Designing a nanobody against a CutA homolog

The target is the CutA divalent cation tolerance homolog from Strongyloidea, possibly a single domain of it: ITPQSAIYHLLYFLGLLAMASAARSALTAAGNIRVVYVTAPSKEVAVKIAKAVVERKVAACVNIIPGVTSVYEWQGELHEDPEVVMIIKTREALVEDLHKVVMENHTYDVPAFVSLATDAVSFPYAQWLLEQTGGAKTDTSSGQHSET

The starting nanobody, numbered sequentially along its chain, is: QVQLVESGGGLVQAGGSLRLSCAASGRDTSTAHMGWFRQAPGKEREFVAAISAIRGRTYYADSVKGRFTISRDNAKNTVYLQMNSLKPEDTAVYYCAAYYSPYSPLEDESKYKYWGQGTQVTVSS

Folding the sequences together gives this model.
């Protein structure tokens, strides 16, 4: 076995690793994508918030789940409240801007707002999500319209 | 466990002003959402104004915006309703109400757990 033959085996092995990495690309390493859990008192409030965050491009999508009962204790009293759950999808960099828009449109003083990291997201969905949030209307410069 | 007592009602001429007070005892209301509601004879009780517990954000019924102001003085455990430019249609019994939660009830009367007995406001034309 010559040094040249060892280089061939290394290059072939690196090629196999690159192919394995490409196969995993059907699901992304989703370190920059967040799922944000938010609760609201009614569908009407949730829809107002959802429209605001999508229009401002600080979120790509909001799922609104009705029929939720929230059980919690506050100052020694047990509460049982009908609520709706909002599942918001956005990029990590926009979570603080998302929070601001949620608070601007929310009726609660202290709503649940919980950002969850994602392990993996399907590549076409992640790509769409990043495109939808690439032009967020914030104090930062406007996004590029040519991004696709 | 909290008692709410309204005061400051009375007879006033149209265009006049009144300030209602809601004094609380038995429990601190600095962490409570506070609201004012009113009920005219033969009508259902309706929302007037609310102030949130933590952020102190204020909300008003459309019929009173620009004329009424809700405020609180936590040192006195008291909530106020300043009523200016009063109209005969403001005639009602005014109720103070409280709700202890991080979640603001705003105009949702059914959320408020503690209620005062009311104070009469009569606006003559």
């Amino acid at each position: 076995i010559t040094p040249q033959s060892a280089i061939y085996h290394l290059l072939y092995f690196l090629g196999l690793l690159a192919m394995a990495s490409a196969a995993r690309s059907a699901l992304t390493a989703a370190g920059n994508i967040r799922v944000v859990y938010v609760t609201a008192p009614s569908k009407e409030v949730a829809v107002k918030i959802a429209k605001a965050v999508v229009e401002r491009k600080v979120a790509a999508c909001v799922n609104i789940i009705p029929g939720v009962t929230s059980v919690y204790e506050w100052q020694g009293e047990l509460h049982e409240d009908p609520e709706v759950v909002m599942i918001i999808k956005t990029r990590e960099a926009l979570v603080e801007d998302l929070h601001k828009v949620v608070m601007e449109n929310h009726t609660y003083d202290v709503p649940a707002f919980v950002s969850l990291a994602t392990d993996a997201v399907s590549f076409p969905y992640a790509q769409w999500l990043l495109e939808q949030t690439g032009g967020a209307k914030t104090d930062t410069s406007s996004g590029q319209h040519s991004e696709t | 466990q909290v008692q709410l007592v309204e005061s400051g009602g009375g007879l006033v001429q149209a265009g006049g002003s009144l300030r209602l007070s809601c004094a609380a005892s038995g429990r601190d209301t600095s962490t409570a959402h506070m609201g004012w509601f009113r009920q005219a004879p033969g009508k259902e009780r309706e929302f007037v104004a609310a102030i949130s517990a933590i952020r102190g954000r204020t909300y008003y019924a459309d019929s009173v915006k620009g004329r009424f102001t809700i405020s609180r003085d936590n040192a006195k455990n008291t909530v106020y309703l300043q009523m200016n430019s009063l109209k005969p249609e403001d005639t009602a019994v005014y109720y103070c109400a409280a709700y202890y939660s991080p979640y603001s009830p705003l105009e949702d009367e059914s959320k408020y757990k503690y209620w005062g007995q009311g104070t009469q406001v009569t606006v003559s034309s």

All structures and binding outcomes here are computational estimates, and none has been measured.

1. What does Y100R+P102R+Y103K, all in the binder's CDR3, do to the starting design? Predicted binding is much stronger, and this design becomes the parent for further mutations. Y100 offered a backbone hydrogen bond to target H79, while R100 forms a salt bridge with target E77. R102 keeps the proline's contacts with target Y72 and W74 and its backbone bonds to D109 and V110, adding a salt bridge to E83. K103 gives up the tyrosine's contacts with target Y72 and V110 but pairs with D81. Matching these acidic strands with positive charges probably outweighs the losses, which include binder R27's salt bridge to E77.

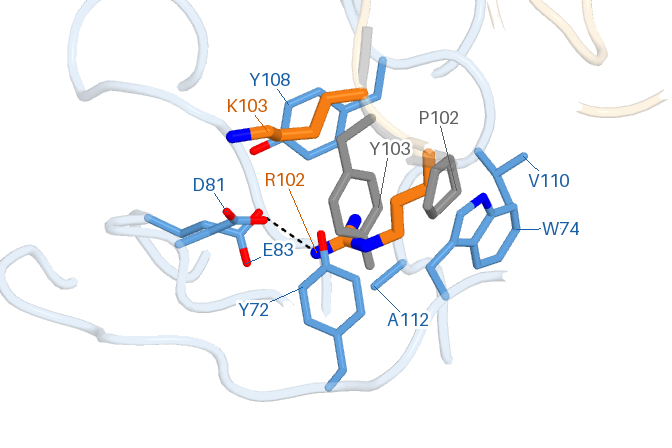
P102R+Y103K near target Y72, W74, D81 and E83, with old side chains gray, new ones orange and target residues blue. Here and below, any dashes link polar atoms that lie close in one sampled model; the text counts only contacts that most of the models share.

2. How does R57N+R100T+R102H compare with the parent? It is a far poorer predicted binder. In CDR2, N57 loses the arginine's hydrogen bond to the backbone of target H106. T100 only grazes target E77, and H102 stays against target Y72 and W74 without bridging to E83. Shorter, largely neutral side chains seem ill suited to these acids.

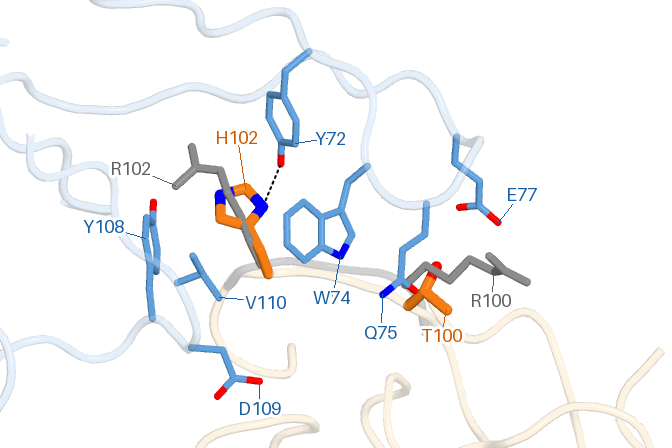
R102H+R100T near target Y72, W74, Q75 and E77.

3. What about S52A+R55K+Y114V? Predicted binding is weaker. In CDR2, A52 lacks the hydroxyl that bonded to target D109, while K55 preserves the arginine's hydrogen bonds but lies less closely against target M103. V114 drops the tyrosine's hydrogen bond to target E77, and binder R100 loses its salt bridge there too. Poorer pairing with both acids may be the cost.

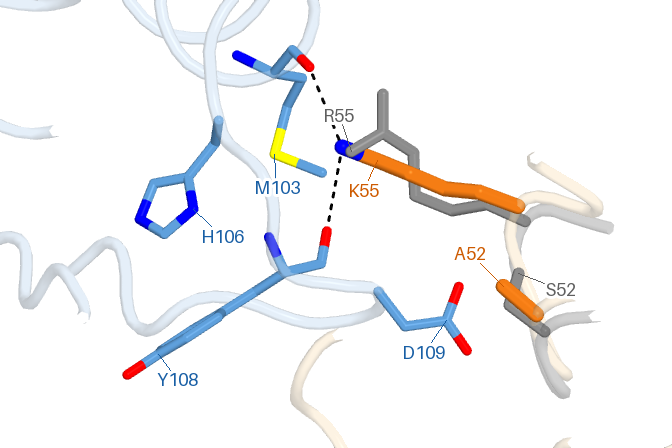
R55K+S52A near target M103, H106, Y108 and D109.

4. Where does D28G+K103Y+S104N land? Far below the parent in predicted binding. Binder position 28 has no lasting target contact either way, and N104 adds hydrogen bonds to the backbone of target T107 and D109. Y103 still lies against target D81 and Y108, but a neutral hydrogen bond replaces the lysine's salt bridge. The missing charge is a plausible cause, though it is not tested alone.

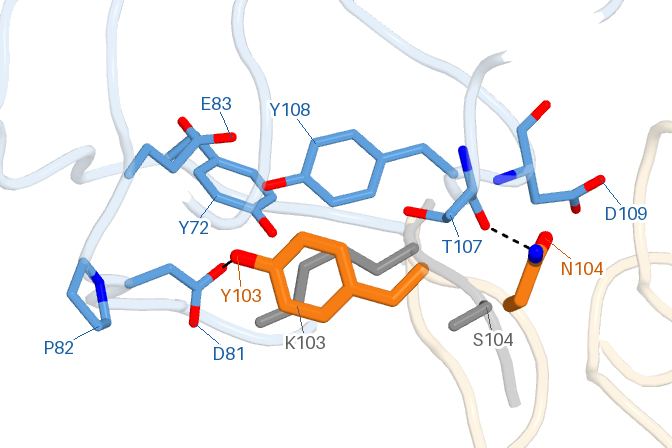
K103Y+S104N near target D81, T107, Y108 and D109.

5. What follows from S52K+A53K+R102M? Predicted binding is much weaker, and the binder cannot be placed reliably. In the parent, small S52 and A53 hydrogen-bond to target D109, so lysines may crowd that spot despite their favorable charge. Methionine also cannot replace R102's salt bridge to target E83.

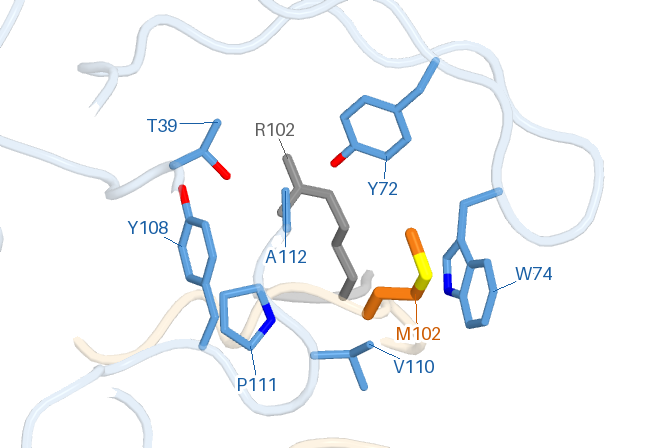
R102M near target Y72, W74 and V110.

6. How does R100Y+S101I+Y114L fare? This is a much poorer predicted binder, with no trustworthy arrangement of the complex. The mutations remove R100's charge and Y114's hydroxyl, both partners of target E77, and enlarge a serine that only brushed target W74 and H79. Leaving E77 without those partners may matter.

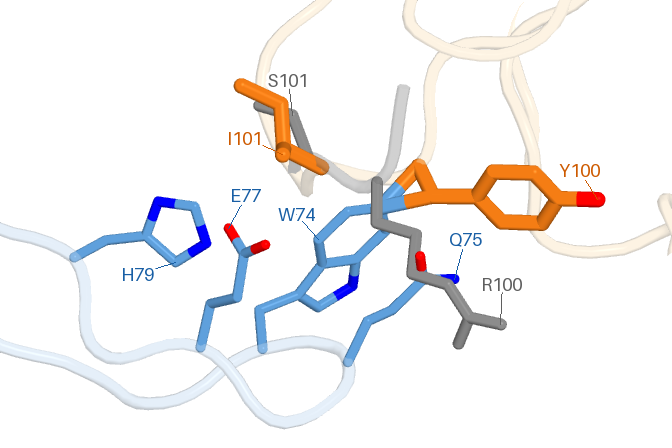
R100Y+S101I near target W74, Q75, E77 and H79.

7. What happens with R27Y+I54P+R57K? Predicted binding falls far below the parent's. Binder position 27 stays out of regular contact, and K57 loses the arginine's bond to target H106. P54 still touches target V110, but proline has no backbone NH to donate, and the bonds from binder positions 53 and 54 to target D109 both vanish. This suggests that CDR2's backbone helps hold that aspartate.

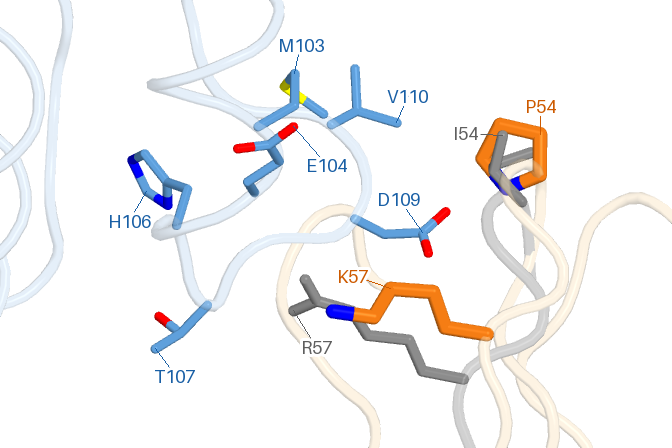
I54P+R57K near target H106, D109 and V110.

8. And Y59T+K103R+Y114F? The design scores below the parent in predicted binding. R103 keeps the salt bridge to target D81 and adds hydrogen bonds to P82 and Y108. However, T59 loses a faint contact with target T107, and F114 lacks the hydroxyl that reached E77. Binder T31 also loses its backbone bond to target Q75, so the arginine's own effect is unclear.

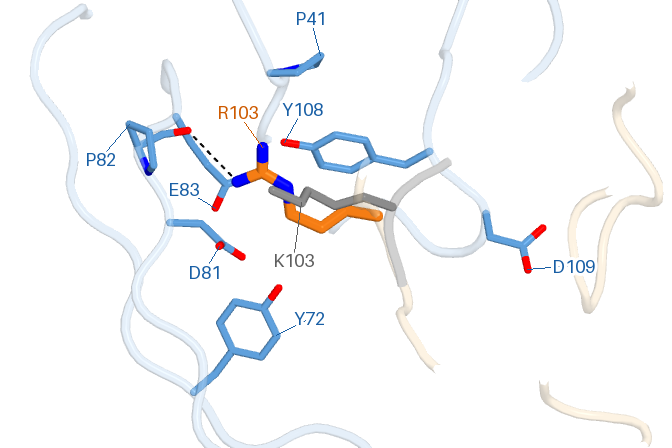
K103R near target D81, P82 and Y108.

9. What is the effect of H33N+I54L+R100K? Predicted binding weakens. In CDR1, N33 makes less contact with target D109 than histidine did, while L54 keeps the backbone bond to it. K100 remains beside target E77 and gains a backbone bond to H79, but forms no salt bridge. Positive charge alone may be insufficient here without arginine's reach and broad tip.

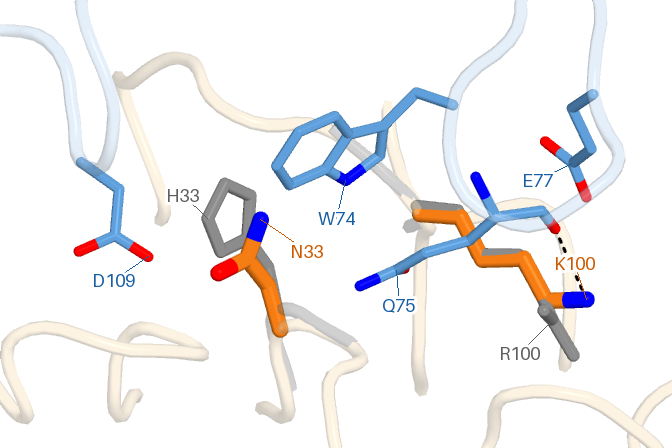
R100K+H33N near target Q75, E77 and D109.

10. How does A32L+A53G+S104N do? It is a better predicted binder and becomes the new parent. S104 only skimmed the target's loop, whereas N104 rests against T107 and hydrogen-bonds to it. G53 retains the backbone bond to target D109, and L32, like the alanine, has no regular target contact. Binder R55 and R100 gain hydrogen bonds to target H106 and Q75, respectively. A closer overall fit may explain the gain, but S104N also appeared in design 4, so it is no guarantee.

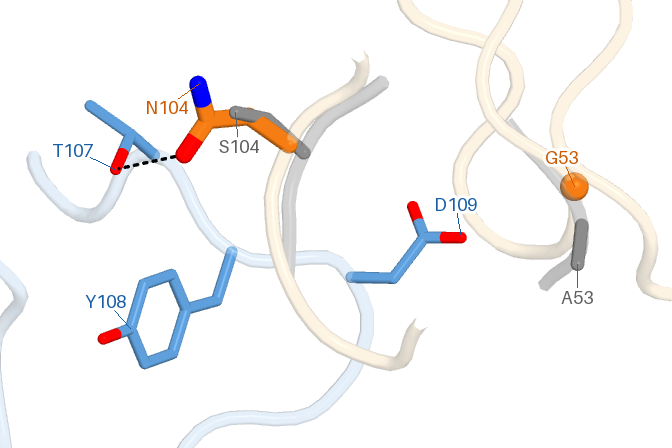
S104N+A53G near target T107, Y108 and D109.

11. What comes of T58L+R100P+K103Y? Predicted binding is far weaker than the new parent's, and the binder's position is uncertain. T58 had no persistent target contact, but R100 and K103 paired with target E77 and D81. Removing those charges is a likely cause, and proline may also distort CDR3.

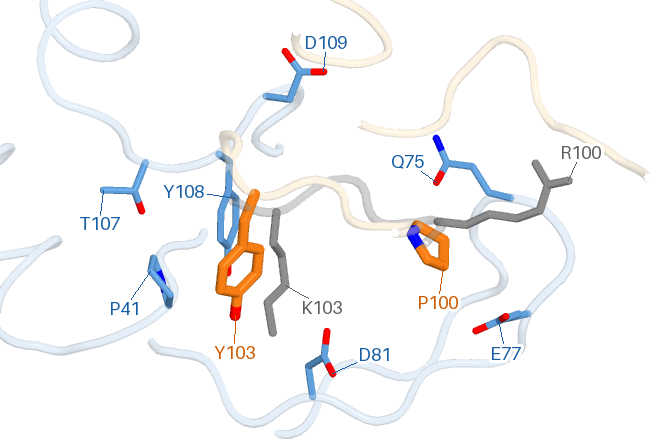
K103Y+R100P near target Q75, E77, D81 and Y108.

12. Where does S52H+Y59S+R102L stand? It scores far below the parent, with no dependable binding mode predicted. Histidine may be too bulky where S52 bonded to target D109, and Y59 had only a slight contact with target T107 to lose. Leucine could suit the rings of target Y72 and W74, but cannot supply R102's polar bonds to Y72 and E83.

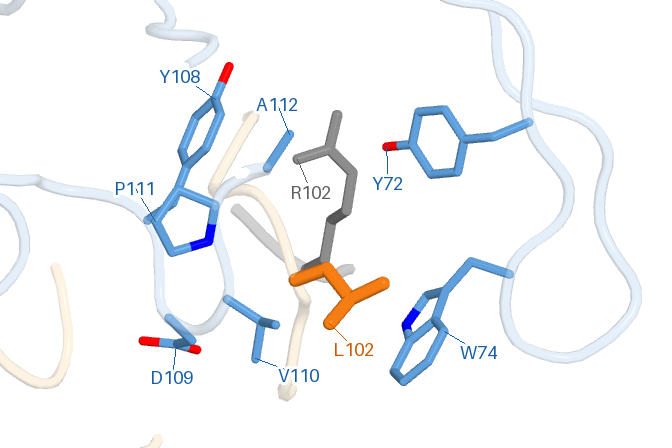
R102L near target Y72, W74 and V110.

13. What does S52T+I54T+Y114R bring? Much weaker predicted binding. Both threonines hydrogen-bond to target D109, but binder G53 loses its bond there, and T54 lacks the isoleucine's contact with target W74. R114 does not take over the tyrosine's bond to target E77, and binder R100 loses that glutamate as well. Adding a positive charge apparently helps little unless it reaches a partner.

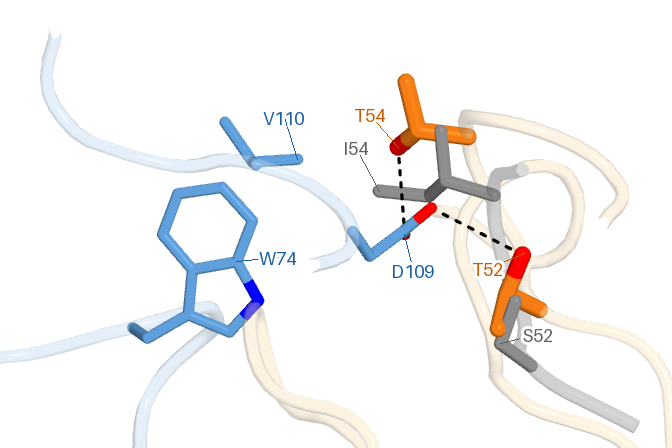
I54T+S52T near target W74, D109 and V110.

14. How does Y59D+R100S+Y114Q measure up? The result is a far poorer predicted binder. S100 still hydrogen-bonds to target Q75, but neither it nor Q114 engages E77. D59 loses the tyrosine's light touch on target T107 and adds negative charge near an acidic surface. Again, losing the hold on E77 is a plausible explanation.

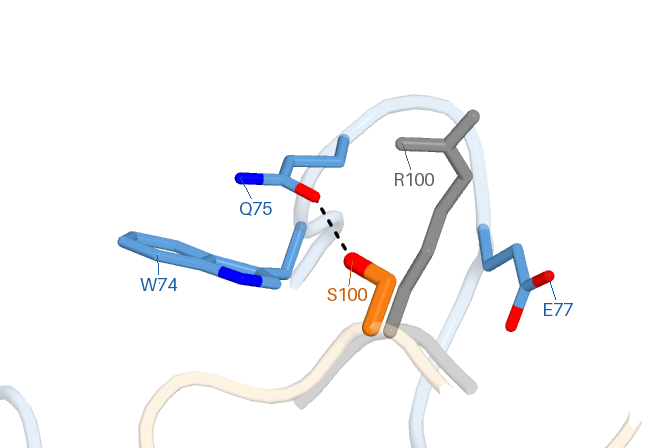
R100S near target W74, Q75 and E77.

15. What about H33N+M34K+K103Y? Predicted binding drops sharply, and no reliable complex emerges. The mutations replace H33, which lay against target D109, and remove K103's charge beside target D81. M34 had no regular target contact, but this position usually faces a nanobody's core, where lysine could disturb folding.

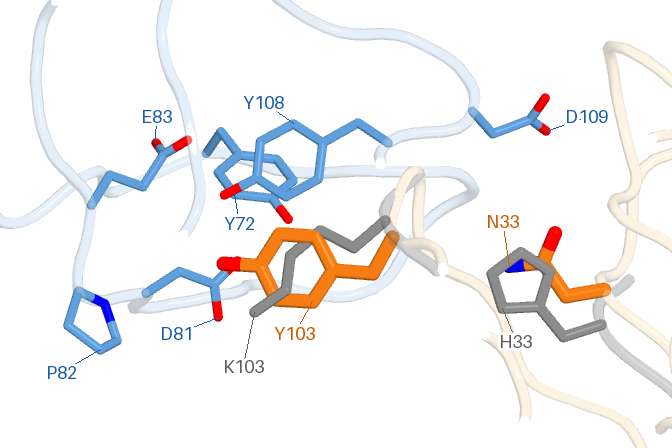
K103Y+H33N near target D81, Y108 and D109.

16. What happens with D28G+R57Y+R102E? Predicted binding is much weaker. G28 loses a marginal contact with target Q75, and Y57 trades the bond to target H106 for one to M103, settling against T107 and Y108. E102 keeps the backbone bonds to target D109 and V110 but loses the arginine's links to E83 and the Y72 hydroxyl. Binder K103 now pairs with target E83 too, yet placing a negative charge near that acid is probably unfavorable.

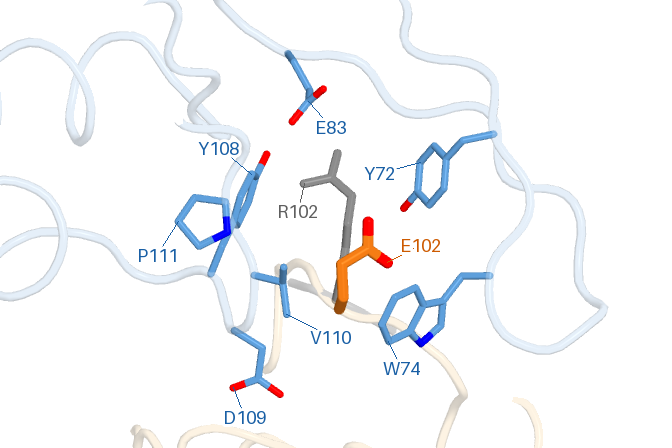
R102E near target Y72, W74, E83 and V110.

Design 10 is the best overall. It carries A32L+A53G+Y100R+P102R+Y103K+S104N and has far stronger predicted binding than the start, although its modelled interface is only moderately confident.

Its sequence is: QVQLVESGGGLVQAGGSLRLSCAASGRDTSTLHMGWFRQAPGKEREFVAAISGIRGRTYYADSVKGRFTISRDNAKNTVYLQMNSLKPEDTAVYYCAAYRSRKNPLEDESKYKYWGQGTQVTVSS

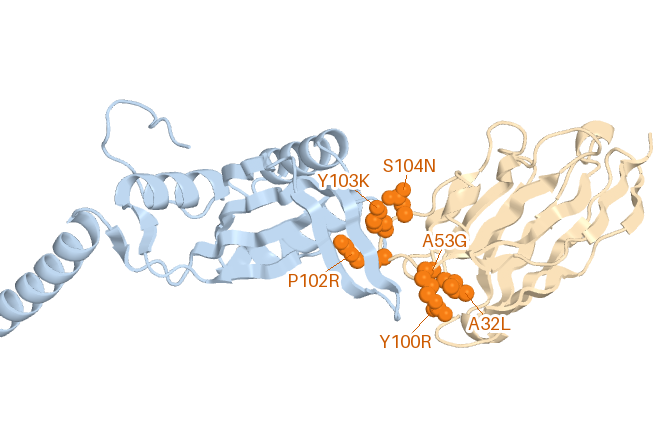
The whole final complex, with the target pale blue, the binder pale orange and side chains that differ from the start as orange spheres.

What does this target want from a binder? Because mutations came in groups, individual preferences remain inferences. The predictions favor positive CDR3 side chains facing the target's acidic strands: R100 for E77, R102 for E83 and the rings of Y72 and W74, and K103 for D81. Binder Y114 supplies a further hydrogen bond to E77.

Along the target's loop, the predictions favor binder H33, small residues at 52 and 53, and a hydrophobic residue with a free backbone NH at 54, all gathered around target D109. Binder R55 and R57 bond to that loop's backbone, and N104 fits against target T107. They disfavor neutral or acidic replacements for the CDR3 charges, lysine at 100, bulk at 52 or 53, proline at 54 and loss of the tyrosine at 114.